# An antibody Fv against the transcription attenuation protein MtrB

Target, bacterial MtrB: MYTNSDFVVIKALEDGVNVIGLTRGADTRFHHSEKLDKGEVLIAQFTEHTSAIKVRGKAYIQTRHGVIESEGKK

Starting Fv: VH: EVQLVQSGAEVKKPGESLKISCQAFGYNFLIRIIEWIRQMPGQGLEWIGLILPGFSITNYNENFKGQATLSADKSSSTAYLQWSSLKASDTAMYFCARIAGFRIRKSELDYWGQGTMVTVSS VL: DVVMTQTPLSLPVTPGEPASISCTSGQSLLDSDGNNYLHWYLQKPGQSPKLLIYKASNRASGVPDRFSGSGSGTDFTLKISRVEAEDVGVYFCSQSLKFPLTFGQGTKLEIK

Predicted complex (target, then binder):
């Protein structure tokens, strides 16, 4: 059974927002990254290879539990 | 395998409403945008709008705001296009299509439904 | 709206000969990420459109290598090195960079 509700929608609020997919476990492993410029929207799915998502930069992050705003760089 | 299956052809009169369906198979319906495109007889393709079913996020071609409504039923993996008041000029083949990527823009359409012919005649 | 203009609109071709279709956009489709968000679709008679080329030059899965795309910015070309009977249909270019998403008028490729 797929956990179809396990995704987030990320809207970049500034240029150069990085969305990083990670595999969390005994060792955290980097999988891939995406760069979003201001106004771009990414649909980010949690999978067996991406069990965590890190957002670096200012963004709105819509989840099934609500909206999260990430902080900008610095 | 990925497949989009649309409802059958419809014959309508001006002023009537329309609701056509697009059922998705073989992929995670909630995380892939469905776009709606129409093709009027002997003419090119016209973008109607898009929906992200998981959060019911929509974006419409301004020409169709107030007439077209996009929705989705998550439990049946089905997207819908509704049209509130049809005109003869709305006679067209209506397609649903899935984006290949995970961005609202900047993605190509990798799978298309078979089309739904809608004929509006007075 | 980004206007997409195709030429020619009608393209009769002798089998085995090359064909070329031009698509011009009213605005640059080259994004800051280095990609051109220009795509080509083929609609064979009686069928829905199918993806042929994405991001200007990438062949979709299952598309023969006789199809190639090129161009950047505002000017793009689809080439068929040797036209076959199965290539008959209407070719559309499309941009996905800006809303509303827009398509060219189509180029009808026919066998002479």
């Amino acid at each position: 059974m797929y956990t179809n509700s396990d995704f987030v929608v990320i809207k970049a609020l500034e240029d150069g927002v990085n969305v990083i997919g990670l595999t969390r476990g005994a060792d955290t492993r980097f999988h891939h990254s995406e760069k979003l410029d201001k106004g771009e929207v990414l649909i980010a799915q949690f999978t067996e290879h991406t069990s965590a998502i890190k957002v670096r930069g200012k963004a709105y992050i819509q989840t099934r539990h609500g909206v999260i705003e990430s902080e900008g760089k610095k | 395998e990925v497949q989009l299956v649309q409802s059958g052809a419809e014959v309508k009169k001006p002023g009537e409403s329309l609701k056509i369906s697009c059922q998705a198979f073989g992929y995670n319906f909630l995380i892939r945008i469905i776009e709606w495109i129409r093709q009027m007889p002997g003419q090119g393709l016209e973008w109607i709008g898009l929906i992200l079913p998981g959060f019911s996020i929509t974006n419409y071609n301004e020409n169709f705001k107030g007439q077209a409504t996009l929705s989705a039923d998550k439990s049946s993996s089905t997207a819908y296009l509704q049209w509130s008041s049809l005109k003869a000029s709305d006679t067209a083949m209506y397609f649903c299509a899935r984006i290949a990527g995970f961005r609202i823009r900047k993605s190509e359409l990798d799978y298309w439904g078979q089309g739904t012919m809608v004929t509006v005649s007075s | 709206d980004v206007v997409m203009t195709q030429t020619p609109l009608s393209l009769p071709v002798t089998p085995g000969e090359p064909a070329s279709i031009s698509c011009t956009s009213g605005q640059s489709l080259l994004d800051s990420d280095g990609n051109n968000y220009l795509h080509w679709y083929l609609q064979k008679p009686g069928q829905s459109p199918k993806l042929l080329i994405y991001k200007a030059s990438n062949r979709a899965s299952g598309v023969p290598d006789r199809f190639s795309g090129s161009g950047s910015g505002t000017d793009f070309t689809l080439k068929i090195s040797r036209v076959e009977a199965e290539d008959v249909g209407v070719y559309f270019c499309s941009q996905s960079l800006k809303f509303p998403l827009t398509f060219g008028q189509g180029t009808k490729l026919e066998i002479k």

Nothing was measured at the bench: the structures and all effects on binding were predicted by a model.

## CDR-H3 and CDR-H2 on the hydrophobic strands

With H:I104F, predicted binding went up. (H: and L: mark the binder's heavy and light chains, each numbered sequentially; target residues have no prefix.) In CDR-H3, H:Ile104 had packed only against Val41. Phenylalanine also reached Val9 and Ile43 and made a backbone hydrogen bond with Val41, although L:Ser32 lost its bond to Asp37. The broad ring probably covered these greasy strand residues more fully. This mutant became the working design.

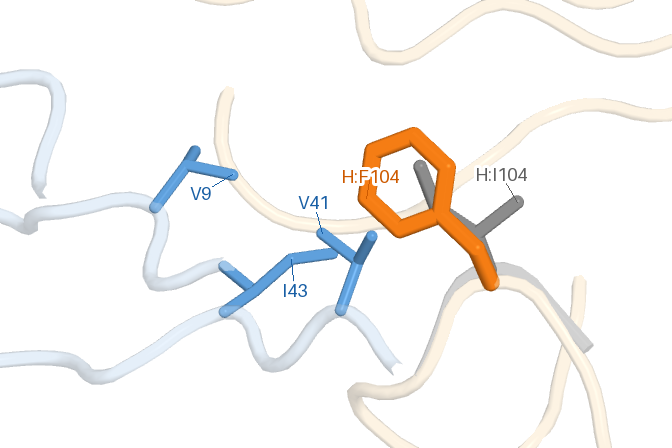
H:I104F beside Val9, Val41 and Ile43, with the old side chain in gray, the new one in orange and target residues in blue. These views use one predicted model apiece and draw its polar contacts as dashes; the text follows the consensus of the predictions, so the two can differ.

The short version for H:L52F with H:F102Y was likely better binding. In CDR-H2, H:Leu52 had touched only Ile43, whereas phenylalanine added Phe7 and Val9. H:Tyr102 kept its predecessor's packing and backbone bond with Ile43, and also packed against and hydrogen-bonded to Gln45. Either substitution could have helped, and both were carried forward.

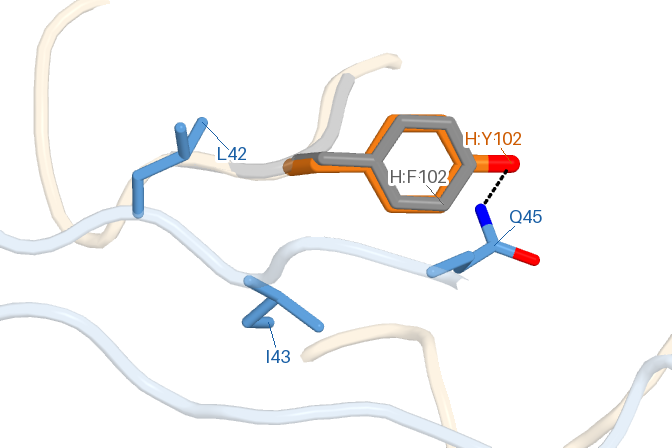
H:F102Y with Leu42, Ile43 and Gln45.

The next change, H:F52I with H:G54K, made the modelled hold on the target far looser. No reliable pose emerged, so the new contacts could not be read. The mutant had given up the ring lying on Phe7, Val9 and Ile43 and put a long, charged side chain where glycine had just grazed Phe7. Either might have been responsible, and I would not choose between them.

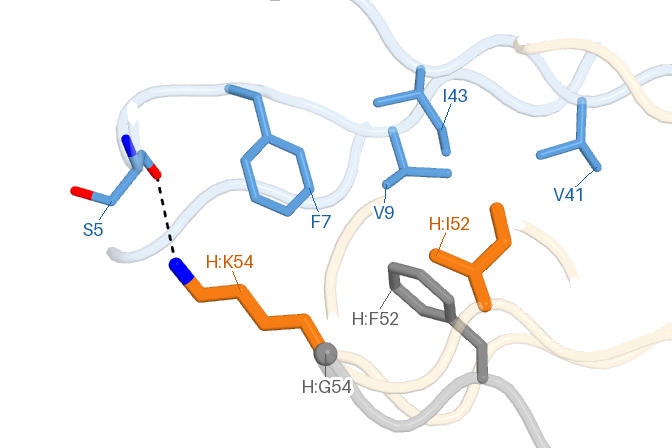
H:F52I and H:G54K with Ser5, Phe7, Val9, Val41 and Ile43.

The predicted effect of H:Y102K with H:F104L was unfavorable. Lysine preserved the Ile43 contacts and a hydrogen bond to Gln45, but no longer packed against Gln45. Leucine retained only the packing on Val41, losing Val9, Ile43 and the backbone bond. Removing both rings presumably left the strands less well covered, and the pair was dropped.

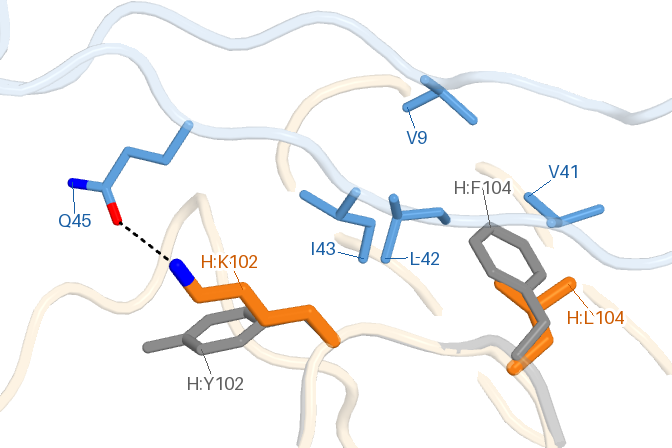
H:Y102K and H:F104L with Val9, Val41, Leu42, Ile43 and Gln45.

The H:F52Y mutant was computed to be a far worse binder than the working design. Tyrosine still packed on Phe7, Val9 and Ile43, but H:Tyr102 lost both its packing and its hydrogen bond with Gln45. My inference is that the added hydroxyl fitted poorly in this nonpolar spot, where it would be costly to bury, and disturbed its neighbors.

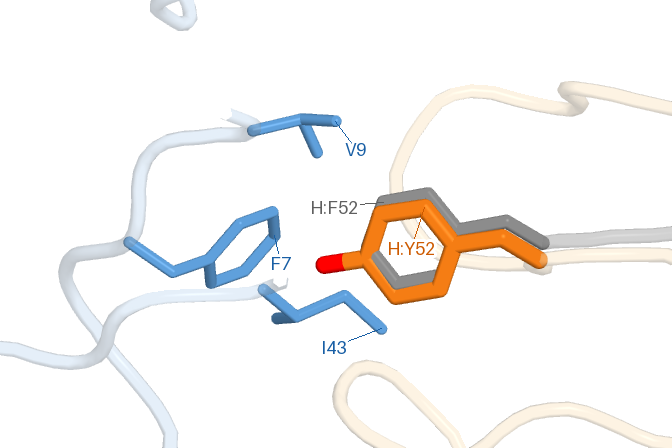
H:F52Y with Phe7, Val9 and Ile43.

Once the binder acquired H:G54W, the modelled complex was much less stable. Glycine had hardly touched Phe7, while tryptophan packed against Phe7 and Arg64, so the contacts alone did not explain the loss. Glycine takes no room and permits backbone angles that other residues resist, and CDR-H2 may have needed either property. That would also fit the earlier mutant with lysine here.

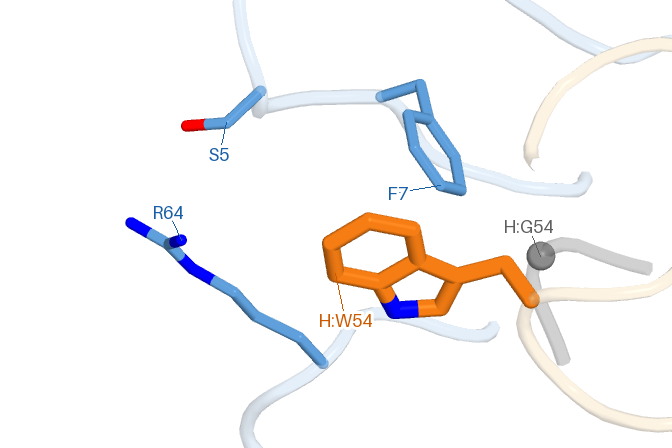
H:G54W with Ser5, Phe7 and Arg64.

When H:I31V, H:F55L and H:I57R were applied together, predicted binding went down. Valine in CDR-H1 kept the contacts with Phe7 and Gln45. In CDR-H2, leucine held Phe7, Val9 and Gln62 but fell short of Thr63 and Arg64, which H:Phe55 had reached. Arginine traded the packing of H:Ile57 on Val9 for a hydrogen bond to Gln62. Lost packing was a plausible cause, though no single substitution could be blamed.

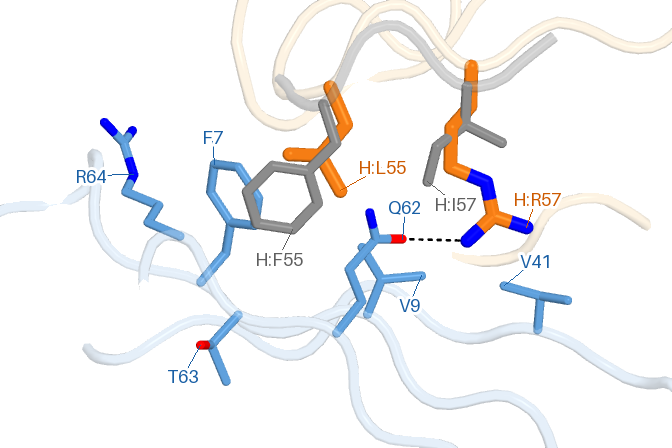
H:F55L and H:I57R with Phe7, Val9, Val41, Gln62, Thr63 and Arg64.

For the reversion H:F104I, the verdict was likely much worse binding. Isoleucine kept the packing and backbone bond with Val41 but lost Val9 and Ile43, and H:Tyr102 let go of Gln45. Because the backbone bond survived, this mutant suggested that the reach of the ring was what made phenylalanine valuable. H:Phe104 stayed.

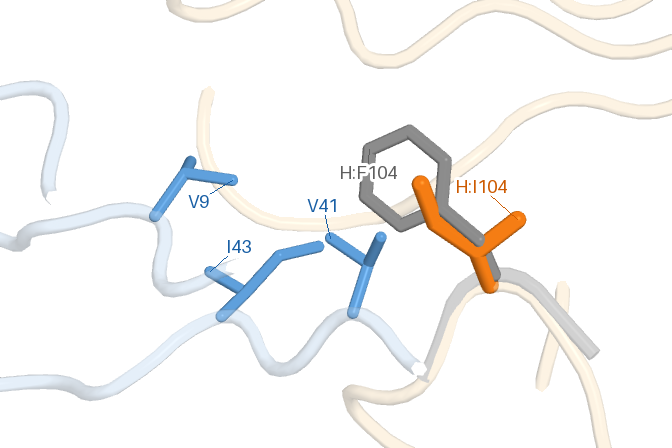
H:F104I with Val9, Val41 and Ile43.

## Around Glu40 and Phe7

H:R105N left the predicted hold neither tighter nor looser. Arginine and asparagine alike only brushed Glu40, so the positive charge had apparently been doing little. Elsewhere, H:Asn28 gained a hydrogen bond to Ser5, H:Lys106 lost its packing on Glu40, and L:Asp31 came near the like charge of Glu40. The working design kept its arginine.

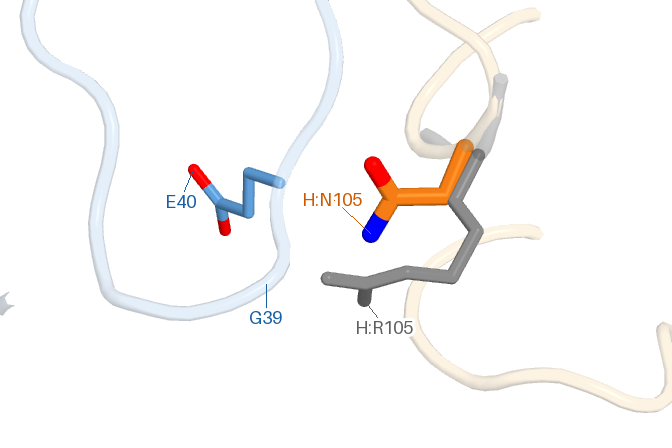
H:R105N with Gly39 and Glu40.

The computed effect of H:L30M was essentially null. Methionine in CDR-H1 packed against Phe7, which leucine had scarcely reached. The added contact brought no evident benefit, perhaps because other binder residues already covered Phe7, and the substitution was not kept.

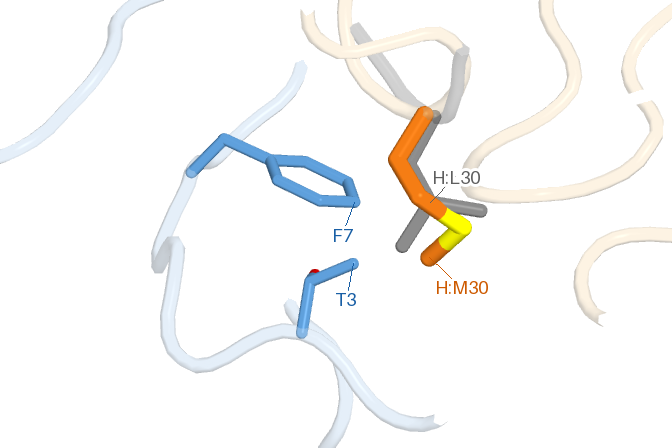
H:L30M with Thr3 and Phe7.

The H:K106Y mutant was predicted to bind far worse than the working design. H:Lys106 had packed along Glu40 and formed a salt bridge with it; with tyrosine, the complex had no trustworthy pose. A neutral, bulky ring cannot replace that charge pairing, which suggested that the lysine helped anchor CDR-H3.

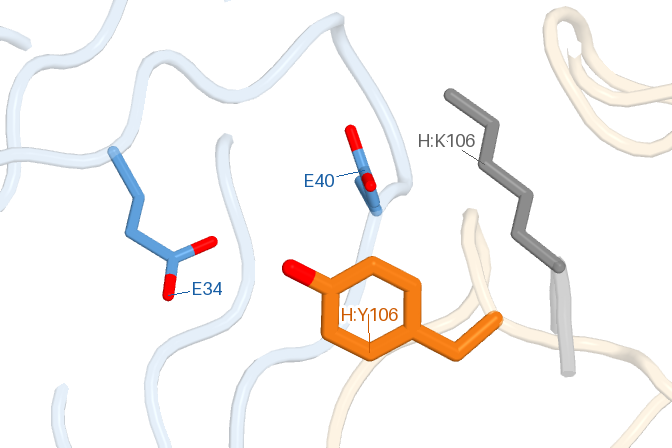
H:K106Y with Glu34 and Glu40.

With H:F55Q, the complex was expected to be much less stable. Glutamine still touched Phe7, Val9 and Gln62 and added a hydrogen bond to Gln62, but it lost Thr63 and Arg64, just as leucine had. This time the substitution stood alone, and a polar bond seemed a poor exchange for a wide aromatic face.

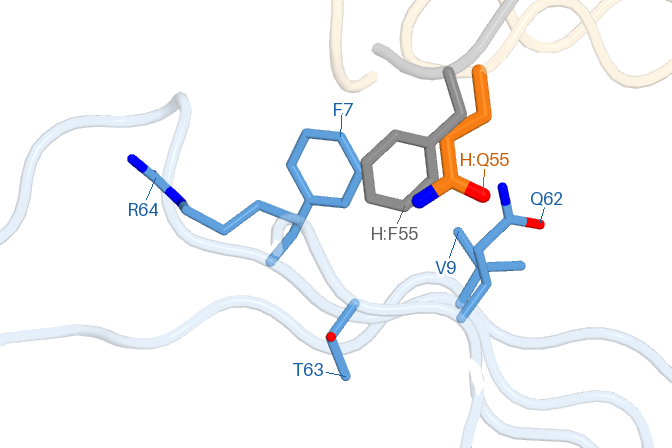
H:F55Q with Phe7, Val9, Gln62, Thr63 and Arg64.

On introducing H:R105Q, predicted binding rose. Where arginine had merely skimmed Glu40, glutamine packed against it and hydrogen-bonded to the backbone of Gly39 and Val41. Glutamine is one methylene longer than asparagine, which probably let its amide reach backbone groups that the shorter residue had missed. L:Ser32 also gained a bond to Lys35, while H:Tyr102 lost its bond to Gln45 and L:Asp31 lay near Glu40. This mutant became the working design.

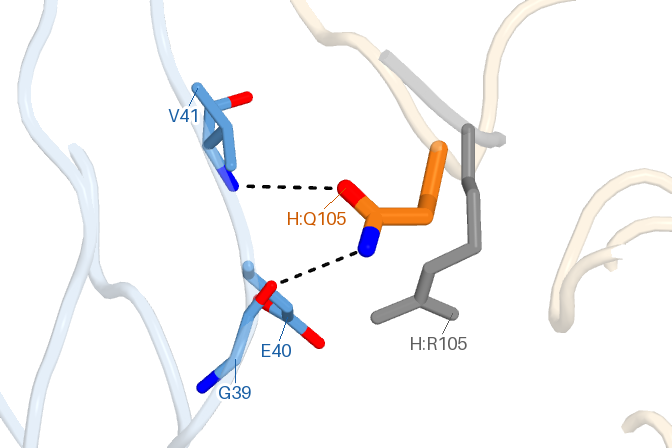
H:R105Q with Gly39, Glu40 and Val41.

## The flanks of the interface and CDR-L1

In short, H:S107D meant likely worse binding. Neither serine nor aspartate touched the target steadily, yet H:Arg103 lost its salt bridge to Glu40 and its bond to the Lys35 backbone, and H:Gln105 lost its bond to Gly39. The new carboxylate may have competed for the arginine or shifted the loop, so serine was retained.

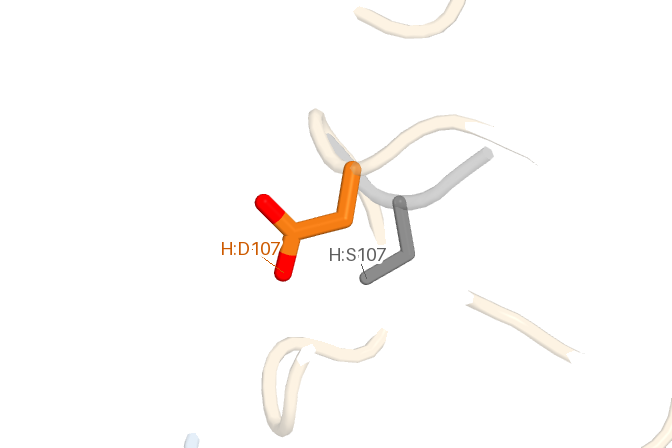
H:S107D, with no target residue near enough to be drawn.

The combination of H:I33V and H:I57Y loosened the modelled hold. The shorter valine in CDR-H1 barely reached Ile43, on which isoleucine had packed, and tyrosine gave up Val9 without finding another steady partner. H:Phe104 also lost Val9, and L:Ser32 lost Asp37. Both isoleucines seemed suited to the hydrophobic patch and were kept, though their contributions were not separated.

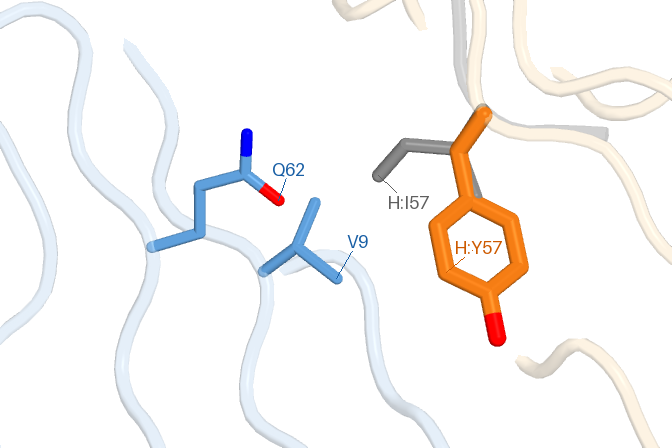
H:I57Y with Val9 and Gln62.

For H:Y102V with L:D31I, the predicted effect was unfavorable. Valine kept the packing and backbone bond with Ile43. Isoleucine in CDR-L1 removed a negative charge from near Asp37 and Glu40 but made no steady contact, and neighboring L:Ser32 lost its bonds to Lys35 and Asp37. Any relief from repulsion may have been outweighed by those lost bonds or by the smaller side chain at H:102. Neither substitution was adopted.

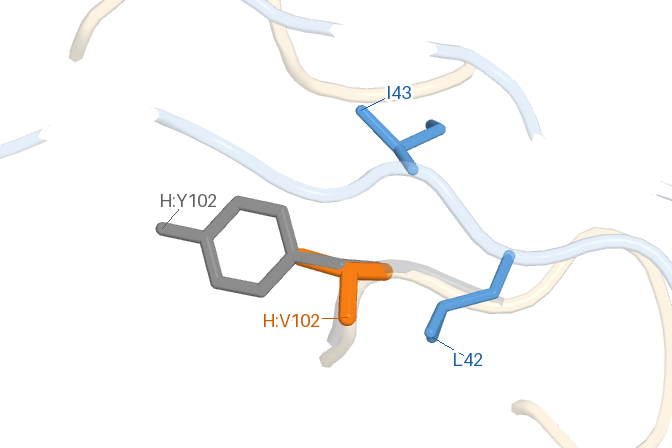
H:Y102V with Leu42 and Ile43.

The mutant combining H:I99A, L:D33S and L:N36T was computed to be a better binder than the working design. Positions H:99 and L:36 made no steady target contact before or after, and L:Ser33 only grazed Lys35, where aspartate had had no lasting partner. L:Asp31, however, no longer sat close to Asp37 and Glu40. A less negative, slightly repositioned CDR-L1 may have suited this acidic edge, but the direct contacts explained little and no substitution could be singled out. All three were carried forward.

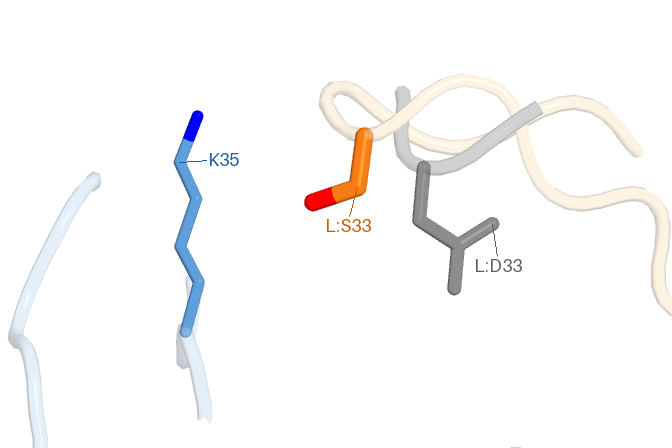
L:D33S with Lys35.

## The complex as a whole

That mutant was the best design overall, carrying H:L52F, H:I99A, H:F102Y, H:I104F, H:R105Q, L:D33S and L:N36T. It was predicted to bind far better than the starting Fv, with moderate confidence in the modelled interface.

Final Fv: VH: EVQLVQSGAEVKKPGESLKISCQAFGYNFLIRIIEWIRQMPGQGLEWIGLIFPGFSITNYNENFKGQATLSADKSSSTAYLQWSSLKASDTAMYFCARAAGYRFQKSELDYWGQGTMVTVSS VL: DVVMTQTPLSLPVTPGEPASISCTSGQSLLDSSGNTYLHWYLQKPGQSPKLLIYKASNRASGVPDRFSGSGSGTDFTLKISRVEAEDVGVYFCSQSLKFPLTFGQGTKLEIK

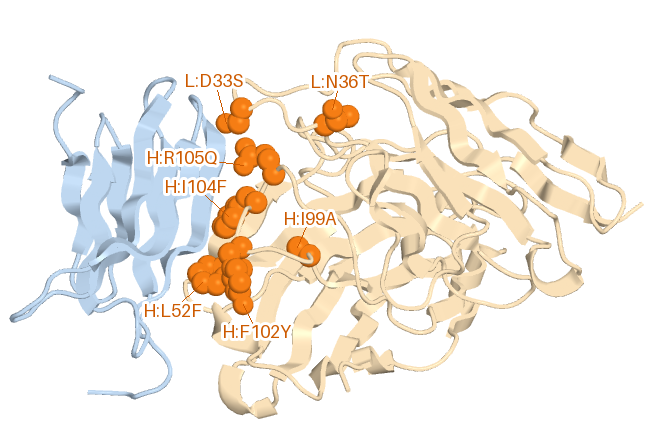
The whole final complex, with the target in pale blue, the binder in pale orange and the side chains that differ from the start as orange spheres.

## What MtrB wants from a binder

The predictions favored aromatic cover over the strand surface of Phe7, Val9, Val41 and Ile43. That meant phenylalanine at H:52, H:55 and H:104, with H:Phe55 extending to Thr63 and Arg64, and isoleucines at H:31, H:33 and H:57 around them. H:Tyr102 packed on Ile43 and Gln45, though it was never tested alone. Backbone hydrogen bonds from H:102 to Ile43 and from H:104 to Val41 tied CDR-H3 to the strand.

At the acidic edge, the predictions favored well-placed polar groups: H:Arg103 pairing with Glu34 and Glu40, H:Lys106 pairing with Glu40, and a neutral glutamine at H:105 long enough to reach the backbone of Gly39 and Val41. L:Ser32 added bonds to Lys35 and Asp37.

They argued against a hydroxyl on the H:52 ring, bulk in place of H:Gly54, smaller or polar replacements for the rings at H:55 and H:104, loss of the lysine at H:106, and an acid at H:107. Added contacts were not enough on their own to improve predicted binding; the side chain also had to suit both the target surface and its own loop.